Scientist: The target is the bacterial autoinducer-2 modifying protein LsrG: MFVVTVYLSIDPQQVASFRKTVLKHANNSLTKEEGCRRFDVSFDPDNDTRVLIYEQYDDRAAFDVHTASDHFKWFGDTAGPWIADKQLDTWELADGSLTQ

The starting nanobody, numbered sequentially along its chain, is: QVQLVESGGGLVRPGGSLRLSCAASGSIDGFSFMGWYRQAPGKQRELVARISIGGDTKYADSVKGRFTISRDNAKNAVYLQMNSLKPEDTAVYYCNAWPAGNWYLDYWGQGTQVTVSS

Predicted complex (target, then binder):
Amino acid sequence: MFVVTVYLSIDPQQVASFRKTVLKHANNSLTKEEGCRRFDVSFDPDNDTRVLIYEQYDDRAAFDVHTASDHFKWFGDTAGPWIADKQLDTWELADGSLTQ
Amino acid sequence: QVQLVESGGGLVRPGGSLRLSCAASGSIDGFSFMGWYRQAPGKQRELVARISIGGDTKYADSVKGRFTISRDNAKNAVYLQMNSLKPEDTAVYYCNAWPAGNWYLDYWGQGTQVTVSS
């Protein structure tokens, strides 16, 4: 499986709007993409401007479907102004890893 | 493929001014956002200023009223006018841009040193 992690720093004045928008994006990703297996959004409990998104796809091609989607473009257009910093990394899920 | 090239850094005394420039080279349809980040020794990289393709600006609180960002969309270029410079502004300044259509991607320049010292 193909794993993506995104670390975000959010403009403090826009955290509430970002939370609403990113959860809508998570739901769109899970419901509109056959190949999106997980889309977990976590906020740092000590600093709600820091966000982790953990994404899991069937393969790289399924990730390419995600980045080509209308809901991905909509999220970038809507939430992009609120993102101060981002770091994206990609991973391959190891065989025998326990995810549940 | 796409490269961001910064210029305009240097050494300046407190209260002085510098103008940073960054232009994209290579083939690209444009950028949704262009901006400047900085990193001082031992600190994390921080946003200084960002400007959207539509001209909307955002500044770090520490630079508001002193720095002005602008862009030339036809040239895929971004500029940072830095006035009333302080020793705390000493850092490597990086140009950053987000391509239109894919906010997961970004491009970074190699950085230009700004040193504010008496």

Colleague: All structures and binding effects here are computational predictions, not laboratory measurements.

Scientist: Does G101A, in the binder's CDR3, reduce predicted binding?

Colleague: No, it holds. Glycine only grazes target F72, and alanine grazes target T67, so little seems to be at stake. We keep glycine.

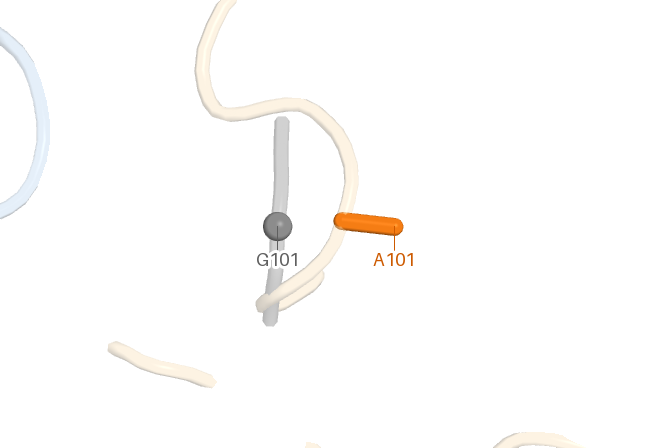
G101A, with no target residue near enough to draw; close-ups show old side chains in gray, new ones in orange and target residues in blue. Here and below, any dashes link polar atoms that lie close in one sampled model; only those that persist from model to model count as bonds in the text.

Scientist: Quick check on W98D, also in CDR3: predicted gain, loss, or wash?

Colleague: A large loss. The tryptophan rests against target I83 and K86, while the variant has no reliable placement. A short, charged aspartate probably cannot replace that broad nonpolar surface.

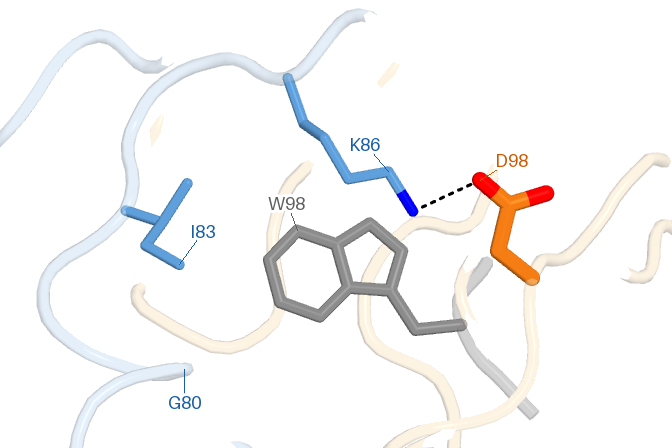
W98D beside target G80, I83 and K86.

Scientist: Suppose CDR2 carried K58M. Would we expect a poorer binder?

Colleague: No, a far better one. Lysine's salt bridge to target D11 gives way to methionine lying against target W82 and A84, and binder D106 gains contact with target K86. Nonpolar contact may be worth more here than a charge pair competing with water. This becomes the working design.

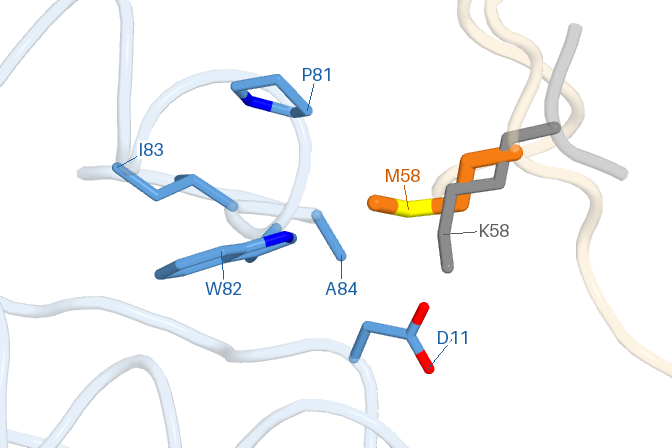
K58M with target D11, P81, W82, I83 and A84.

Scientist: Is F33Y, in CDR1, predicted to be better, worse, or the same as the working design?

Colleague: Worse. Both rings sit against G80 and P81 in a target helix, so the contacts don't explain the cost of the added hydroxyl.

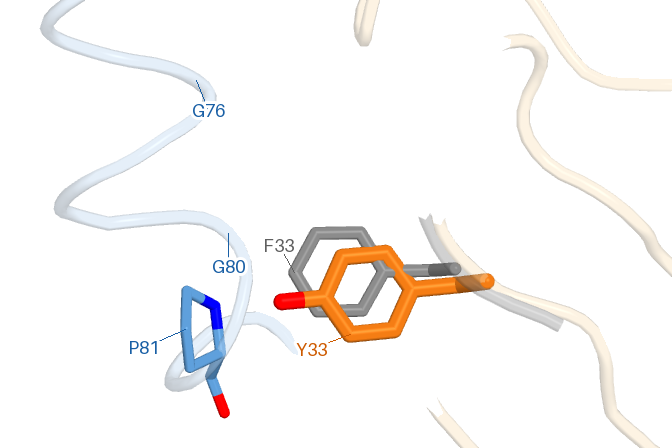
F33Y near target G76, G80 and P81.

Scientist: Does F33Y with two CDR3 mutations, F33Y/A100S/G101A, reduce predicted binding?

Colleague: Yes, it does. Y33 still meets target G80 and P81, but neither S100 nor A101 holds a steady contact. Binder D106 trades its packing against target K86 for a salt bridge. F33Y may account for the loss, since it also costs something alone.

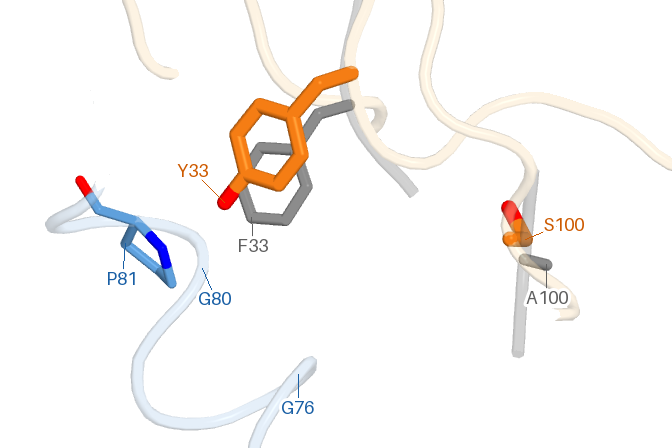
F33Y and A100S with target G76, G80 and P81.

Scientist: And M58Y/W98K/W103V: predicted gain, loss, or wash?

Colleague: A large loss, with no dependable arrangement of the complex. In CDR3, W103 normally covers target F72, F75, G76 and I83, and its backbone hydrogen-bonds to target K86. Valine offers far less surface, but the contacts of binder M58 and W98 are disturbed too, so blame can't be assigned.

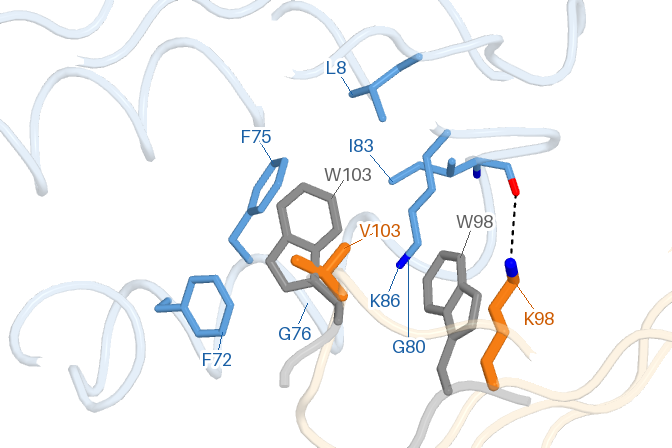
W103V and W98K with target L8, F72, F75, G76, G80, I83 and K86.

Scientist: Suppose F33Y/P99N/A100S were present. Would predicted binding be poorer?

Colleague: No, better, and this is the new working design. Unlike alanine, S100 touches and hydrogen-bonds to target D77. Binder R50 gains a hydrogen bond to the backbone of target P81, and binder D106 forms a salt bridge with target K86. Binder W98 shifts from target I83 to G80, while binder M58 and N102 let go of target W82 and F72, respectively.

Neither proline nor asparagine at 99 makes a steady contact. Replacing the rigid proline may let CDR3 settle differently, since F33Y and A100S fared worse alongside G101A, but no variant isolates P99N.

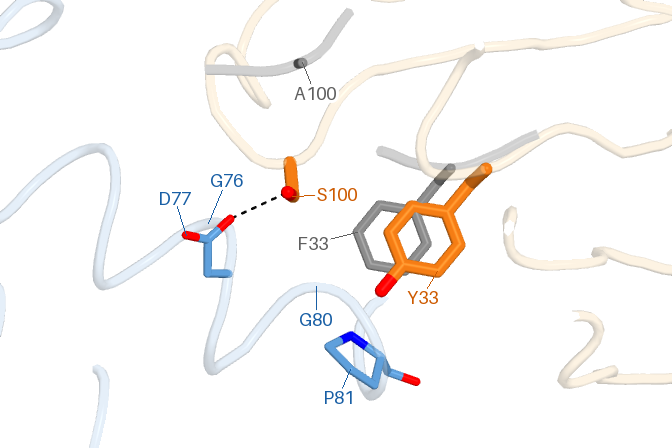
F33Y and A100S near target G76, D77, G80 and P81.

Scientist: How is L105I, in CDR3, expected to compare: better, worse, or the same?

Colleague: About the same. Leucine has no steady contact in the working design, and isoleucine just brushes target K86, so the altered branching seems unimportant. Leucine stays.

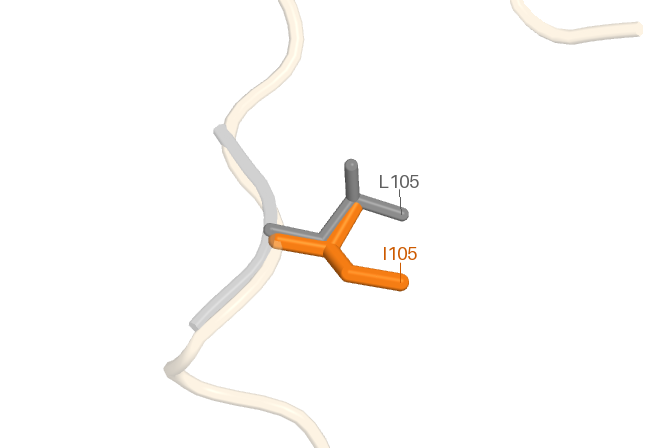
L105I, with no target residue close enough to draw.

Scientist: Does M58H/S100L/Y104F reduce predicted binding?

Colleague: Yes, sharply, and the binder finds no convincing position. The mutations remove two hydroxyls that hydrogen-bond to target acids, S100's to D77 and, in CDR3, Y104's to E55. They also put a more polar residue where M58 meets target A84. Any of these could contribute.

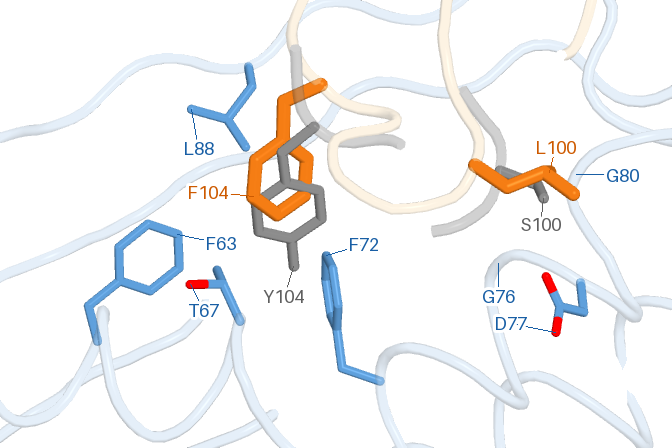
Y104F and S100L with target F63, T67, F72, G76, D77, G80 and L88.

Scientist: Y104N alone, then: predicted gain, loss, or wash?

Colleague: A large loss, leaving the binding mode uncertain. The tyrosine nestles among target V6, F63, T67, F72 and L88, between helices and strands, while bonding to target E55. Asparagine can hydrogen-bond too, but is probably too short and polar to fill that space.

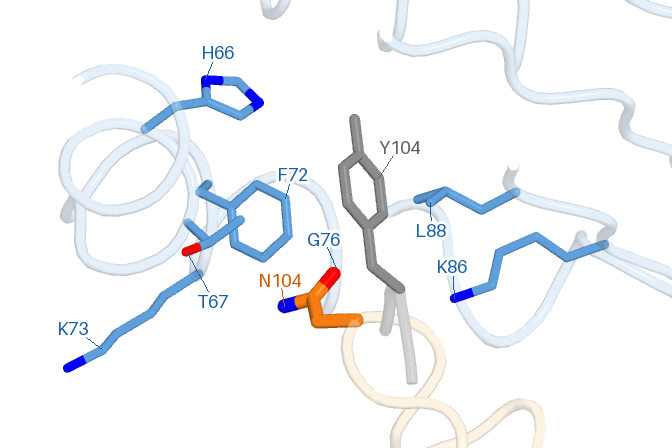
Y104N amid target H66, T67, F72, K73, G76, K86 and L88.

Scientist: Suppose we had Y33F/G101L/D106L. Would we expect a poorer binder?

Colleague: Yes, far poorer, with no trustworthy placement. Y33F removes a hydroxyl from the ring beside target G80 and P81, G101L adds bulk near target F72, K73 and D77, and D106L in CDR3 rules out the salt bridge to target K86. This variant can't separate their effects.

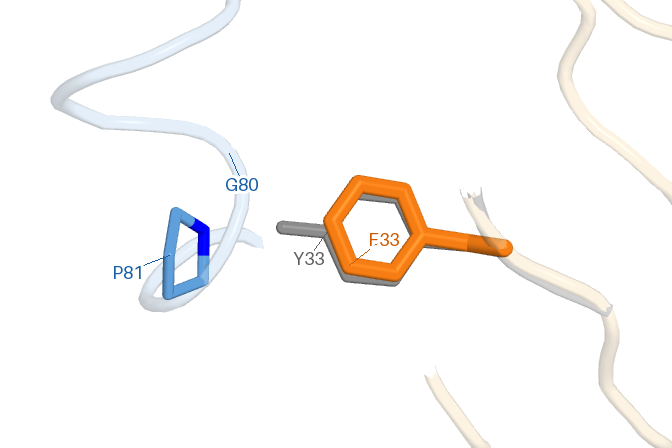
Y33F, with the variant laid onto the earlier design's pose, beside target G80 and P81.

Scientist: Is Y33V predicted to be better, worse, or the same?

Colleague: Far worse. Valine keeps contact with target G80 but loses P81. Binder S52, M58 and W98 pick up target P81, D11 and I83, respectively. However, framework Y37 and R45 lose their hold on target D85, and binder R50 loses its bond to the target's G80 backbone. The ring may help seat the whole binder.

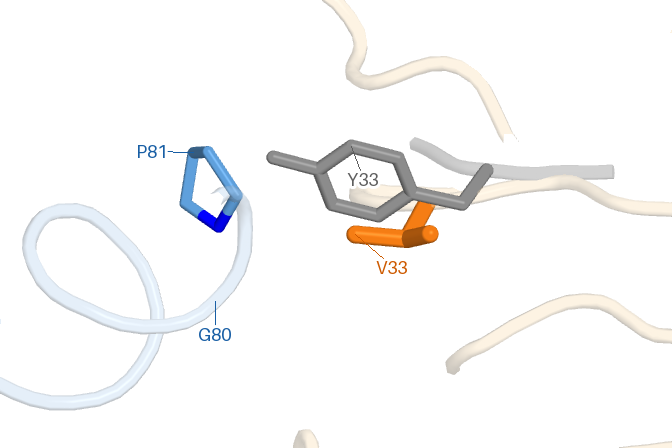
Y33V against target G80 and P81.

Scientist: Does Y33W/G54D/M58K reduce predicted binding?

Colleague: Yes, greatly. W33 keeps only target P81, and position 54 in CDR2 has no steady contact before or after. K58 leaves target A84 and restores the salt bridge to D11. Binder Y37, L47 and W98 lose contact with target D85, A84 and K86, respectively. That fits the earlier preference for methionine, though the larger ring could also be responsible.

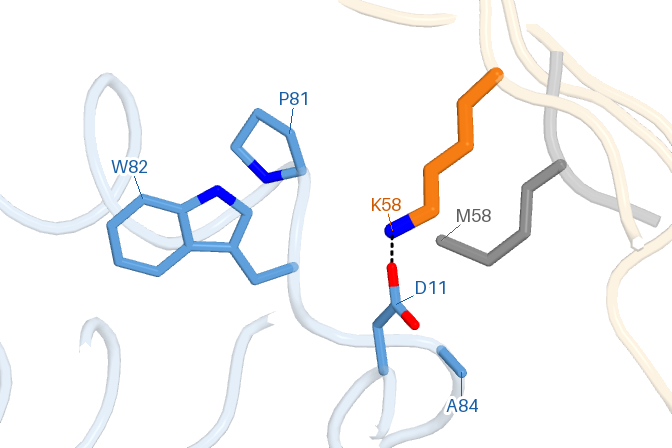
M58K with target D11, P81, W82 and A84.

Scientist: G101L by itself: predicted gain, loss, or wash?

Colleague: A wash, so glycine stays. Leucine leans on target K73, where glycine only skims F72, K73 and D77. The position seems to have room to spare, which suggests G101L alone doesn't explain the Y33F/G101L/D106L result.

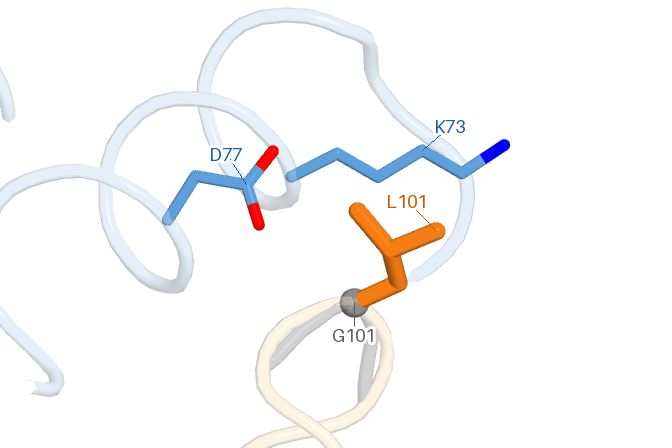
G101L near target K73 and D77.

Scientist: Suppose D106N were present. Would predicted binding be poorer?

Colleague: No, about as good as before. Asparagine loses the salt bridge but lies against target K86, hydrogen-bonding to both its side chain and backbone. Those bonds apparently compensate for the charge. We keep aspartate.

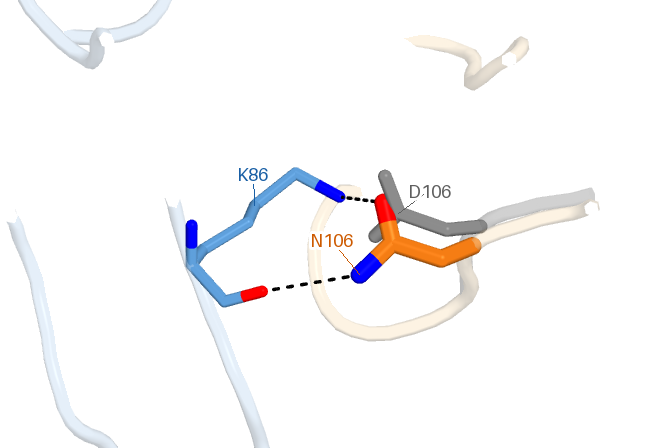
D106N beside target K86.

Scientist: Is W98Y/S100Y/Y104H expected to be better, worse, or the same?

Colleague: Far worse, and its placement is unresolved. W98Y shrinks the ring against target G80 and K86, and S100Y puts bulk where serine bonds to target D77. Y104H brings a shorter, more polar ring that may not reach target E55. Their separate costs are unknown.

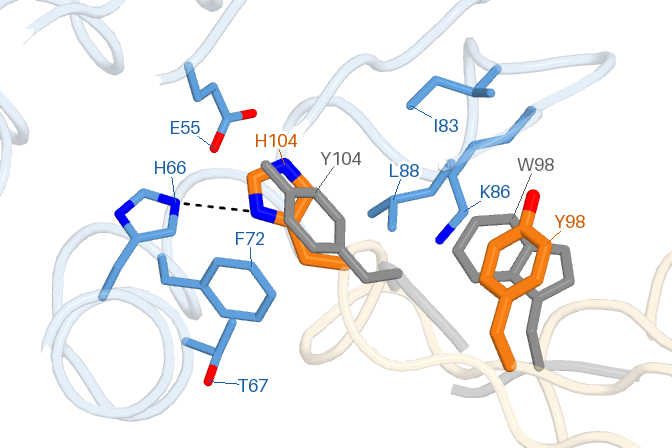
Y104H and W98Y with target E55, H66, T67, F72, I83, K86 and L88.

Scientist: Does W98F/Y104E/D106Y reduce predicted binding?

Colleague: Yes, greatly, and no reliable complex emerges. Glutamate at 104 would bring negative charge into largely nonpolar surroundings near target E55. The smaller ring at 98 and the loss of D106's salt bridge to target K86 could also hurt.

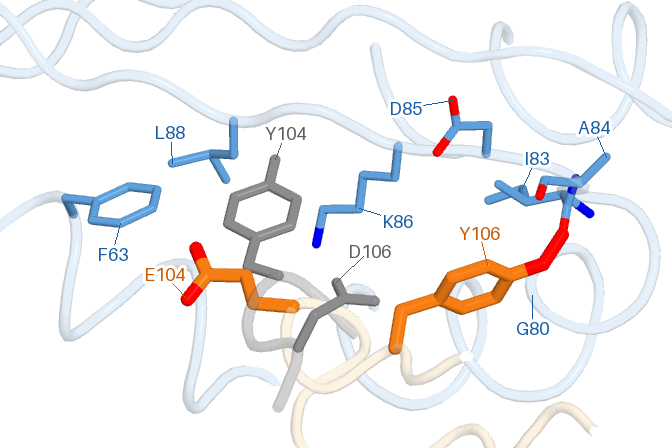
Y104E and D106Y with target F63, G80, I83, A84, D85, K86 and L88.

Scientist: Which design is best overall?

Colleague: The working design, F33Y/K58M/P99N/A100S. It is predicted to bind far better than the start, with moderate confidence in its interface. Its sequence is: QVQLVESGGGLVRPGGSLRLSCAASGSIDGFSYMGWYRQAPGKQRELVARISIGGDTMYADSVKGRFTISRDNAKNAVYLQMNSLKPEDTAVYYCNAWNSGNWYLDYWGQGTQVTVSS

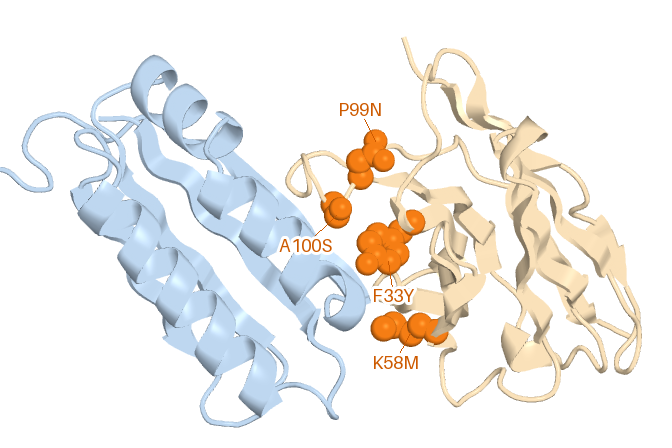
The final complex, with the target pale blue, the binder pale orange and side chains differing from the start as orange spheres.

Scientist: So what does this target want from a binder?

Colleague: The predictions favor large aromatics in CDR3: W98 against target G80 and K86, W103 over target F72, F75, G76 and I83, and Y104 among nonpolar residues with its hydroxyl reaching target E55. Shrinking 98 or 104 to a small polar residue is costly on its own, whereas W103 is only changed alongside other positions.

They also favor methionine over lysine at 58, near target A84, and a six-membered ring over valine at 33, against target G80 and P81. Tyrosine there and serine at 100, bonding to target D77, come out ahead only together with N99. Position 106 accepts aspartate or asparagine facing target K86, while 101 and 105 tolerate the nonpolar swaps tried.

Binder Y37, R45, L47 and R50 complete the modelled interface along target G80 to D85, though none is mutated. Above all, the predictions argue against giving up aromatic or nonpolar contact for small polar or charged side chains.